The target is a CAP domain-containing protein from the bacterium Ilumatobacter, and the sequence shown may be just one domain of it.

Target sequence: MVLSLVNAERAARGIAPVSLQGQLTQAAQAHAADQFNRDCLTQLSHTGTDGSNPGVRIARTGFSIRAWAENIACGQRSPAQVMTAWMNSSGHRRNILNASLTHIGISVSPDSDGRLYWVQVFATPR

The binder is a nanobody, numbered sequentially along its chain rather than by an antibody scheme.

Starting sequence: QVQLQESGGGLVQPGGSLRLSCAASGTNIADSLMGWYRQAPGKERELVASIFGGGFTKYAESVEGRFTISRDNVKNTLYLQMNSLKPEDTAMYYCRDFFSESWGQGTQVTVSS

Folding the sequences together gives this model.
């Protein structure tokens, strides 16, 4: 669902689609899991509880990185809602529409209150 | 409309096992974030386990190692395997589809000698 929405936005602007990639999904899953049982409204951060940034998390999967970007969100209840929120934010929109990024990984996890942490990781391999 | 129907609850002795099922209709659970919650008398509902994507699972600390969430995408059914049950696991257990914001009606699990 998020993948098809991302590629619809890119296609509307003549940008090549991104491909779903398992190692990037693993990186996204690790960060989403790191936020489990935390209040995502006050703990929303690209920094993992172990101090890692998105590039470190991607590299840990064995993905050979040339470029990366990450979008995160807390509280949106569906793929459509999170995509709308990201596209309405210039920084997040810029990552989604970056023609130099070729692959994506996506994950979501609930917090203790049932709010959803969304993680979307983009990368281009070497 | 999304409908979630839990089953499999019952009375069990400490140390025993139960397997809960949640039959879903009106949604494809393979495409959603699914979870199990529980609510003990006088307490707030708490998230027990969740599953997303190709099998990304999460568990509350109190049940990790004892409970396993899984699903059968052909039957569109969510499961919770509950092993090494303790009296503190006694609660009404609810199936949750996060994307549709739907709840099942619940199935009672009682752990008592």
């Amino acid at each position: 669902m998020v993948l098809s929405l991302v590629n619809a936005e890119r296609a509307a602007r003549g940008i090549a689609p991104v491909s779903l990639q398992g190692q990037l999904t693993q990186a996204a899953q690790a960060h989403a899991a790191d936020q489990f049982n935390r209040d995502c409204l006050t703990q929303l951060s690209h920094t993992g509880t172990d101090g890692s940034n998105p590039g470190v998390r991607i590299a840990r999967t064995g993905f050979s990185i040339r470029a990366w970007a990450e979008n995160i969100a807390c509280g949106q209840r569906s793929p459509a809602q999170v995509m709308t929120a990201w596209m309405n934010s210039s920084g997040h929109r810029r990552n989604i529409l970056n023609a130099s990024l070729t692959h994506i990984g996506i994950s979501v996890s609930p917090d203790s209150d049932g709010r959803l942490y969304w993680v979307q990781v983009f990368a281009t391999p070497r | 409309q999304v409908q979630l129907q839990e089953s499999g609850g019952g009375l069990v002795q400490p140390g025993g096992s139960l397997r809960l099922s949640c039959a879903a209709s009106g949604t494809n659970i393979a495409d959603s974030l699914m979870g199990w919650y529980r609510q003990a008398p006088g307490k707030e509902r708490e998230l027990v386990a969740s599953i997303f994507g190709g099998g990304f699972t999460k568990y509350a600390e109190s049940v990790e190692g004892r409970f396993t969430i899984s699903r059968d995408n052909v039957k569109n059914t969510l499961y919770l395997q509950m092993n090494s049950l303790k009296p503190e696991d006694t609660a009404m257990y609810y199936c949750r589809d996060f994307f549709s914001e739907s709840w099942g009606q619940g199935t009672q699990v009682t752990v008592s000698s």

The target's site centres on strands carrying Ser107, Val108, Ser109, Pro110, Leu116 and Trp118. Around them lie the helical residues Thr25, Gln26, Gln29, Phe36 and Pro79, and a loop bearing Arg77. Every structure and binding outcome here is computed rather than measured.

At the start, the binder's Leu33 in CDR1, framework Leu47, Ser50 in CDR2 and Phe98 in CDR3 gather around the target's Pro110. Binder Phe99 lies against target Pro79, Val108, Leu116 and Trp118, and binder Glu101 forms a salt bridge with target Arg77. Mutations are always in the binder, and each mutant is compared with the parent, the best design so far.

Q: Rate F52Y with Y59D: helps, hurts, or neutral?

A: The pair is predicted to help. In CDR2, Tyr52 rests against the target's Ser107 and Val108 just as Phe52 did, while position 59 goes from grazing target Phe36 to making no lasting contact. The added hydroxyl may suit a partly polar surface, but the contacts show no clear cause. This mutant becomes the parent.

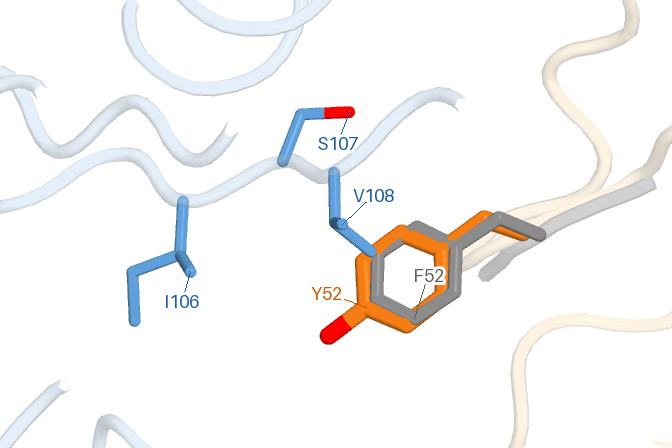
F52Y beside Ile106, Ser107 and Val108, with the old side chain in gray, the new one in orange and target residues in blue. Only one of the repeated predictions is pictured each time, with dashes for its possible hydrogen bonds; some don't hold up in repeat predictions, and the text doesn't count them.

Q: What happens to binding in the K58R mutant?

A: It likely stays put. Lys58 in CDR2 leans on the target's Phe36. Arginine keeps that contact and the positive charge, and also reaches target Ala33, hydrogen bonding to its backbone. The added bond brings no evident benefit, so Lys58 stays.

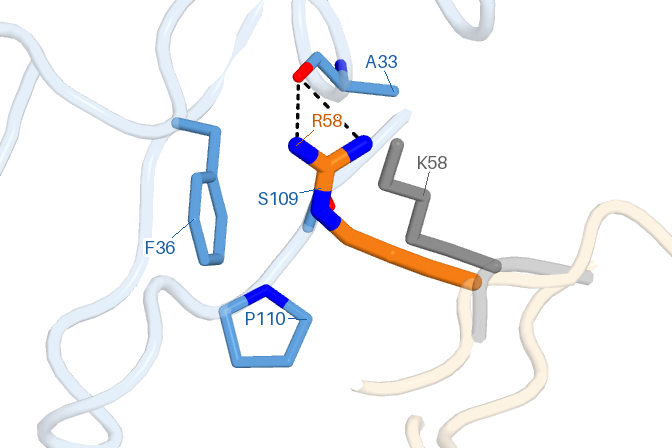
K58R with target Ala33, Phe36, Ser109 and Pro110.

Q: Would you be able to tell me whether combining S50R, F56L and F99W damages the interface?

A: Yes, binding likely suffers badly, and the mutant cannot be placed reliably on the target. In the parent, Ser50 meets the target's Pro110, Phe56 lies along Thr25 and Gln29, and Phe99 fills the hydrophobic patch around Val108 and Trp118. Arginine and tryptophan may be too bulky for their places, but the blame cannot be divided.

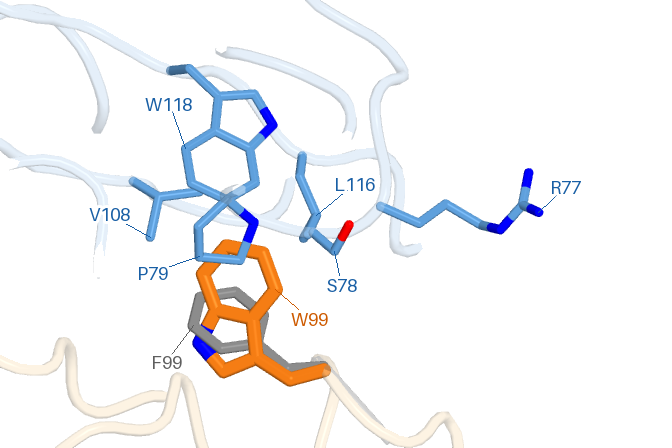
F99W laid onto the parent's pose, near target Pro79, Val108, Leu116 and Trp118.

Q: Rate D59Y: helps, hurts, or neutral?

A: Neutral, by prediction. Neither residue holds a steady contact with the target, though the binder's Lys58 gains a hydrogen bond to the backbone of target Pro110. Since undoing Y59D costs nothing apparent, the earlier gain probably came from F52Y. The parent keeps Asp59.

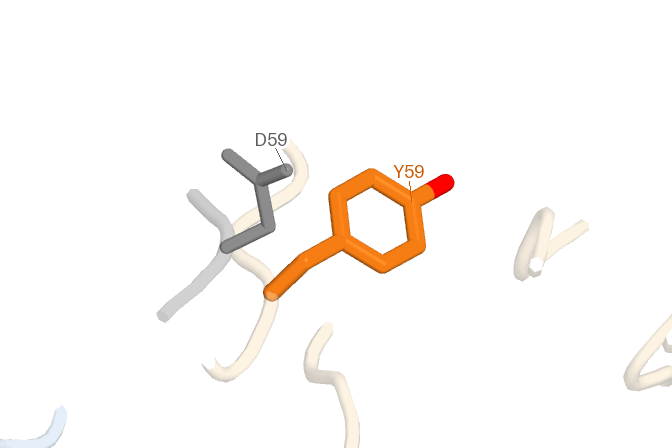
D59Y, with no target residue close enough to draw.

Q: What happens to binding in the N28T mutant?

A: It is expected to stay about the same. This CDR1 position has no persistent contact with the target as asparagine or threonine, so exchanging one small polar side chain for another presumably goes unnoticed. Asn28 remains.

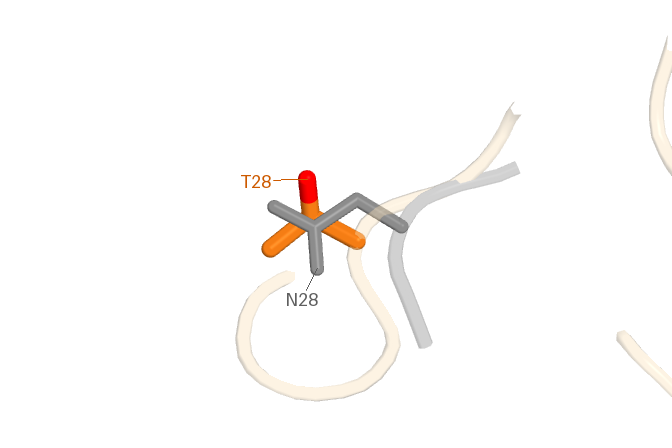
N28T, with no target residue within drawing range.

Q: Can you tell me whether K58A, F98I and F99I together damage the interface?

A: Yes, the predicted loss is large, and no trustworthy binding pose emerges. Alanine removes the long side chain that reached the target's Phe36, while the isoleucines replace rings that covered Pro110, Leu116, Val108 and Trp118. Isoleucine is hydrophobic too, but its shorter, branched shape may cover this surface poorly. No single mutation can be held responsible.

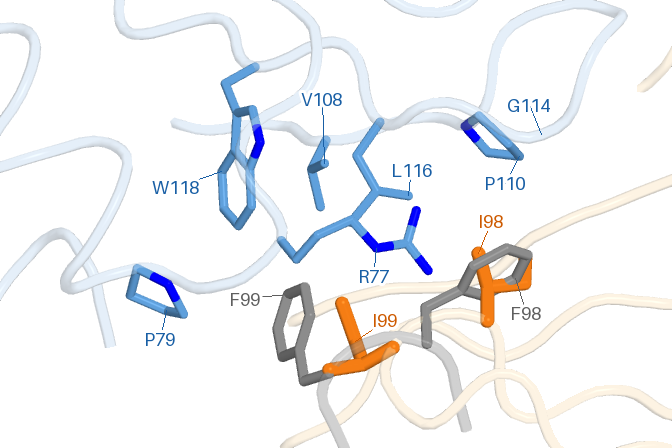
F98I and F99I among target Pro79, Val108, Pro110, Leu116 and Trp118.

Q: Rate F56I: helps, hurts, or neutral?

A: It is predicted to help. Phe56 in CDR2 lay against the target's Thr25 and Gln29, whereas Ile56 hydrogen bonds to Gln29 through its own backbone. Binder Thr57 now touches target Ser109, although Lys58 loses its hold on target Phe36 and Phe99 leaves target Leu116. The smaller side chain may let the loop settle differently. Ile56 is carried into the new parent.

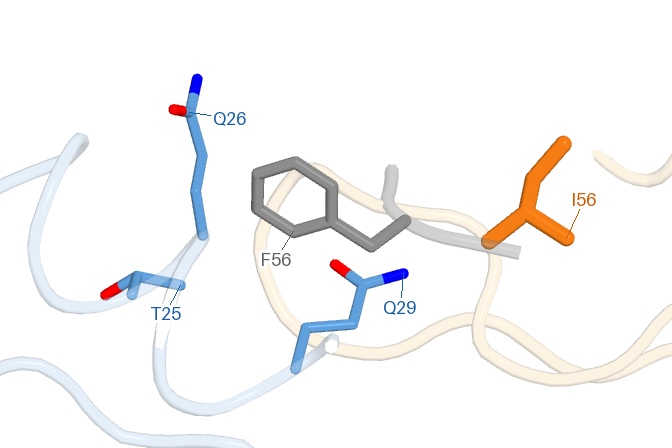
F56I next to target Thr25, Gln26 and Gln29.

Q: What happens to binding in the Y52N mutant?

A: It likely goes down. The ring's contact with the target's Ser107 and Val108 gives way to a hydrogen bond from Asn52 to the Val108 backbone. Binder Ile56 still touches target Gln29 but loses its hydrogen bond, and Thr57 leaves target Ser109. In this setting, the new bond and fresh contacts with target Phe36 and Gly114 apparently do not repay those losses. Tyr52 stays.

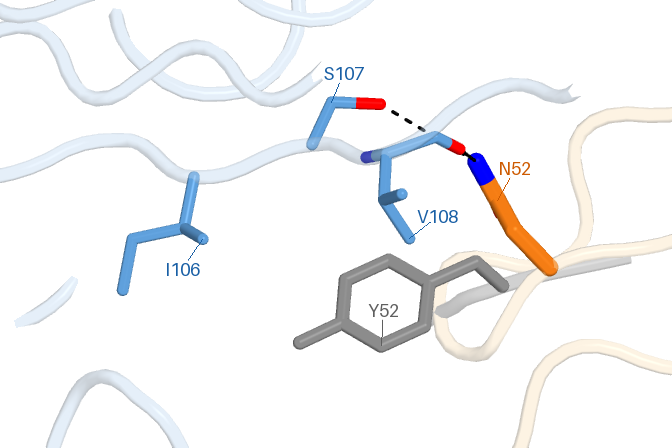
Y52N alongside target Ile106, Ser107 and Val108.

Q: Would you be able to tell me whether Y52P with T57I damages the interface?

A: Yes, binding likely suffers. Pro52 only brushes the target's Gln29 and Val108, and Ile57 drops the contact threonine made with Ser109. The hydrogen bond from binder Ile56 to target Gln29 also disappears. Proline offers neither a broad ring nor a hydrogen bond donor and may distort CDR2, though either mutation could contribute.

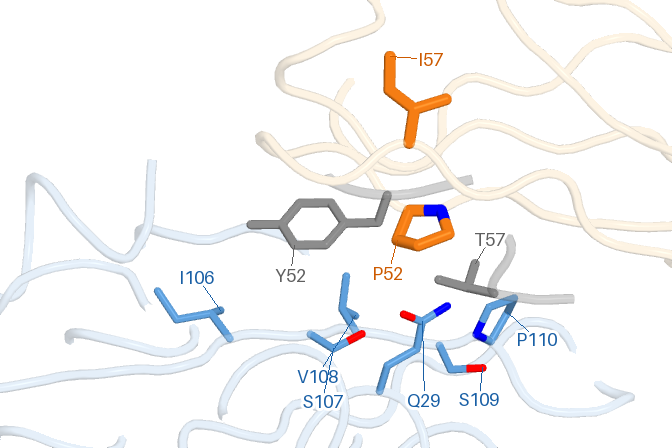
Y52P and T57I near target Gln29, Ser107, Val108 and Ser109.

Q: Rate D31E, L33F and S50L together: helps, hurts, or neutral?

A: They are predicted to hurt severely, leaving the binding arrangement uncertain. Asp31 in CDR1 had no regular partner on the target, but Leu33 sat against Val108, Pro110 and Leu116, and Ser50 also met Pro110. Enlarging both side chains could overcrowd the centre of the interface.

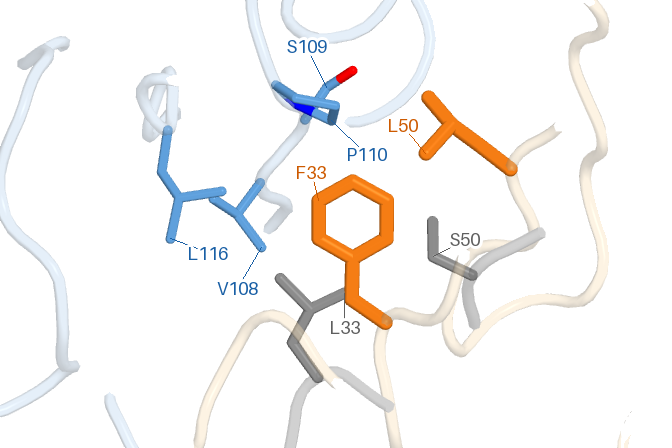
L33F and S50L around target Val108, Ser109, Pro110 and Leu116.

Q: What happens to binding with S50L alone?

A: It likely falls sharply, again without a dependable pose. This mutation is therefore enough to account for the previous result, which leaves D31E and L33F unjudged. Leucine might seem a natural partner for the target's Pro110, but both mutants containing it fare badly, as does the one with Arg50. The inference is that this space only fits something small, like the parent's serine.

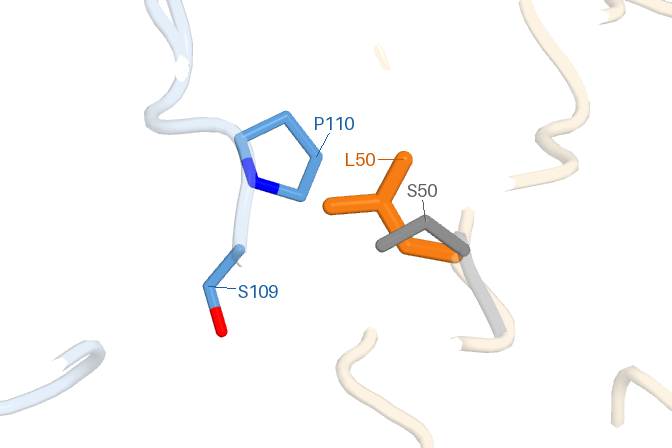
S50L laid onto the parent's pose, beside target Ser109 and Pro110.

Q: Can you tell me whether the combination of D31W, Y52I and F98I damages the interface?

A: Yes, a large loss is expected, and the model finds no convincing way to seat the binder. Tryptophan adds bulk at a position with no stable contact, while isoleucines replace the rings facing the target's Ser107 and Val108 and its Pro110 and Leu116. Both mutants containing F98I do very poorly, which casts suspicion on it without isolating it.

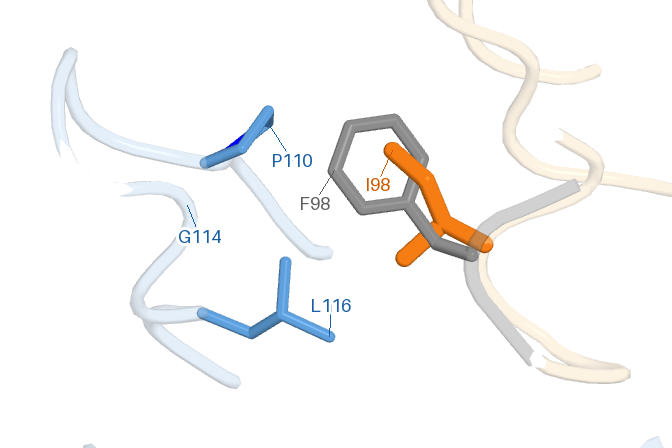
F98I facing target Pro110, Gly114 and Leu116.

Q: Rate T57L: helps, hurts, or neutral?

A: It is predicted to hurt. Leu57 keeps threonine's contact with the target's Ser109 and adds Gln29, and binder Phe99 regains target Leu116, so the contacts do not explain the decline. Perhaps these polar neighbours prefer a small hydroxyl-bearing side chain, which would also fit the mutant containing Ile57. Thr57 is retained.

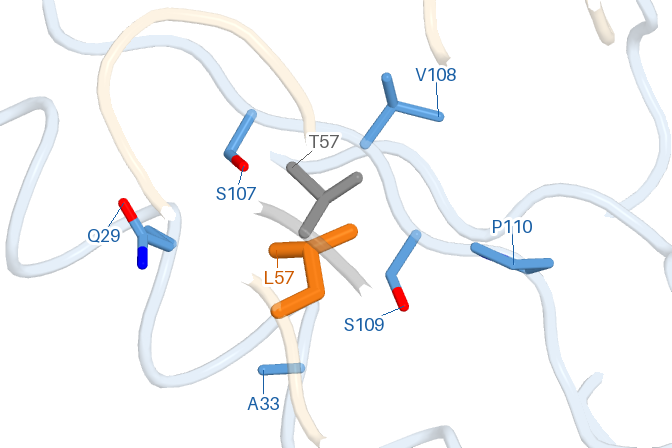
T57L near target Gln29, Ala33 and Ser109.

Q: What happens to binding in the mutant with D31G, Y52L and F99L?

A: It likely goes down, and the binder shifts on the target. Leu52 meets the target's Gln29 and Ser109 instead of Ser107 and Val108. Leu99 keeps Trp118 but no longer reaches Pro79 or Val108, and position 31 still makes no steady contact. Binder Ile56 also loses its hydrogen bond to target Gln29. The two rings may have helped hold the pose, but their effects cannot be separated.

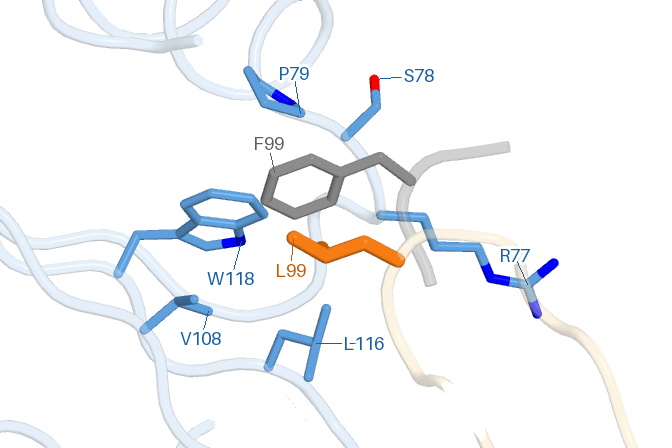
F99L with target Pro79, Val108, Leu116 and Trp118.

Q: Would you be able to tell me whether Y52N, I56F and K58R together damage the interface?

A: No, they likely benefit binding. Replacing the tyrosine ring, Asn52 hydrogen bonds to the target's Gln29, Ser107 and Val108 backbone. Phe56 trades isoleucine's backbone hydrogen bond for contact along target Thr25, Gln26 and Gln29. Arg58 rests on target Phe36, which lysine only skimmed, while Thr57 lets go of target Ser109.

Earlier, Y52N alone was unfavorable, K58R was neutral, and Ile56 outdid Phe56 alongside Tyr52. The gain thus seems to depend on the combination, perhaps because a small residue at 52 and a ring at 56 fit well together. All three mutations pass into the new parent.

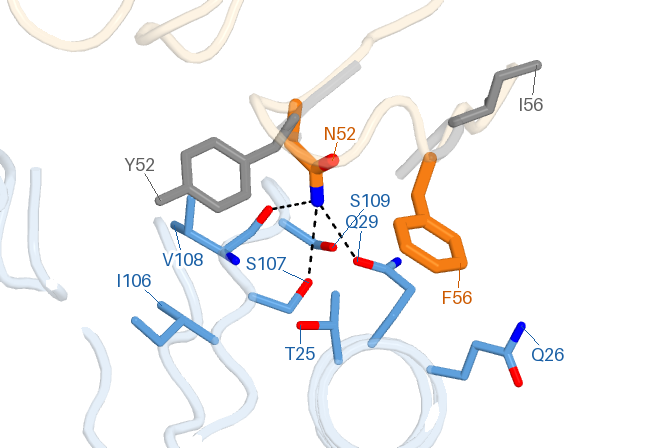
Y52N and I56F with target Thr25, Gln26, Gln29, Ser107 and Val108.

Q: Rate F98L with F99E: helps, hurts, or neutral?

A: The pair is predicted to hurt greatly. Leu98 keeps the target's Pro110 and Leu116 but loses Gly114, and Glu99 retains Val108 while giving up Pro79 and Trp118. Binder Asn52 also loses its bond to the target's Val108 backbone. A charge in the hydrophobic patch is a plausible cause, although F99E is not tested alone.

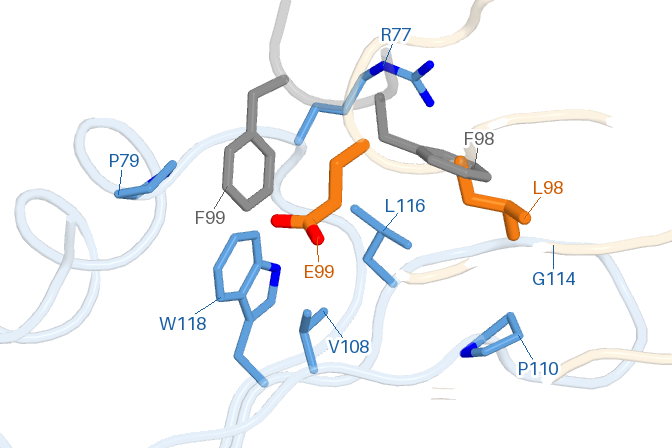
F98L and F99E among target Pro79, Val108, Pro110, Gly114, Leu116 and Trp118.

Q: What happens to binding in the N52D mutant?

A: It likely drops steeply. Asn52's hydrogen bonds to the target's Gln29, Ser107 and Val108 all vanish, leaving Asp52 in only faint contact with Val108, and binder Phe99 loses Val108 too. Aspartate has nearly the same shape as asparagine, but its charged side chain cannot donate hydrogen bonds. That suggests the amide chemistry matters here, and Asn52 stays.

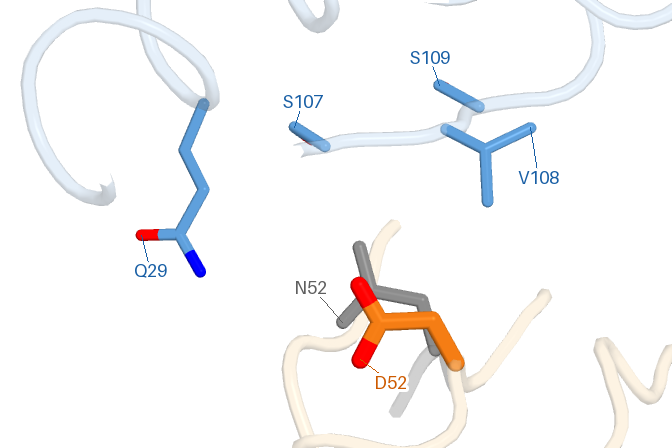
N52D beside target Gln29, Ser107, Val108 and Ser109.

The best design overall is the parent formed by Y52N, I56F and K58R. It differs from the start by F52N, K58R and Y59D, has a confidently modelled interface, and is predicted to bind far better.

Final sequence: QVQLQESGGGLVQPGGSLRLSCAASGTNIADSLMGWYRQAPGKERELVASINGGGFTRDAESVEGRFTISRDNVKNTLYLQMNSLKPEDTAMYYCRDFFSESWGQGTQVTVSS

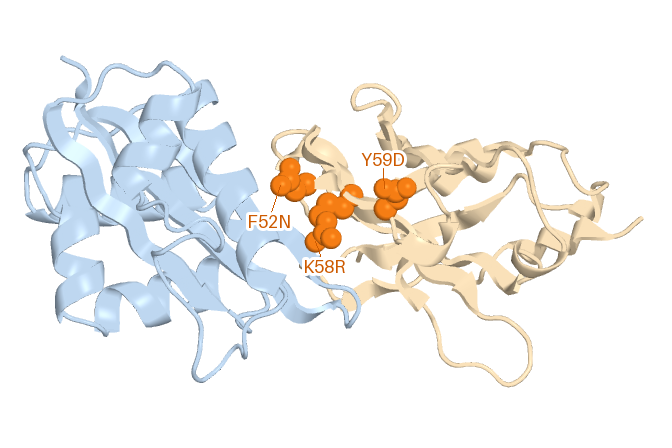
The final complex, with the target in pale blue, the binder in pale orange and side chains that differ from the start as orange spheres.

For this target, the predictions favor a hydrophobic centre with a well-matched polar edge. The binder's Leu33, Leu47, a small Ser50 and Phe98 surround the target's Pro110, and Phe99 covers target Pro79, Val108 and Trp118. Binder Glu101 pairs with target Arg77, though neither it nor Leu47 is varied. At the edge, the preferred set is Asn52 bonding to target Gln29, Ser107 and Val108, Phe56 along the Gln29 helix, and Arg58 against target Phe36. These are best chosen together, since with Ile56 and Lys58 tyrosine is favored at 52. Binder positions 28 and 59 tolerate the swaps tried.

The predictions argue against bulk at position 50, aspartate at 52 and larger hydrophobic side chains at 57. They also discourage replacing Phe98 or Phe99, although those replacements are only seen in combination with other mutations.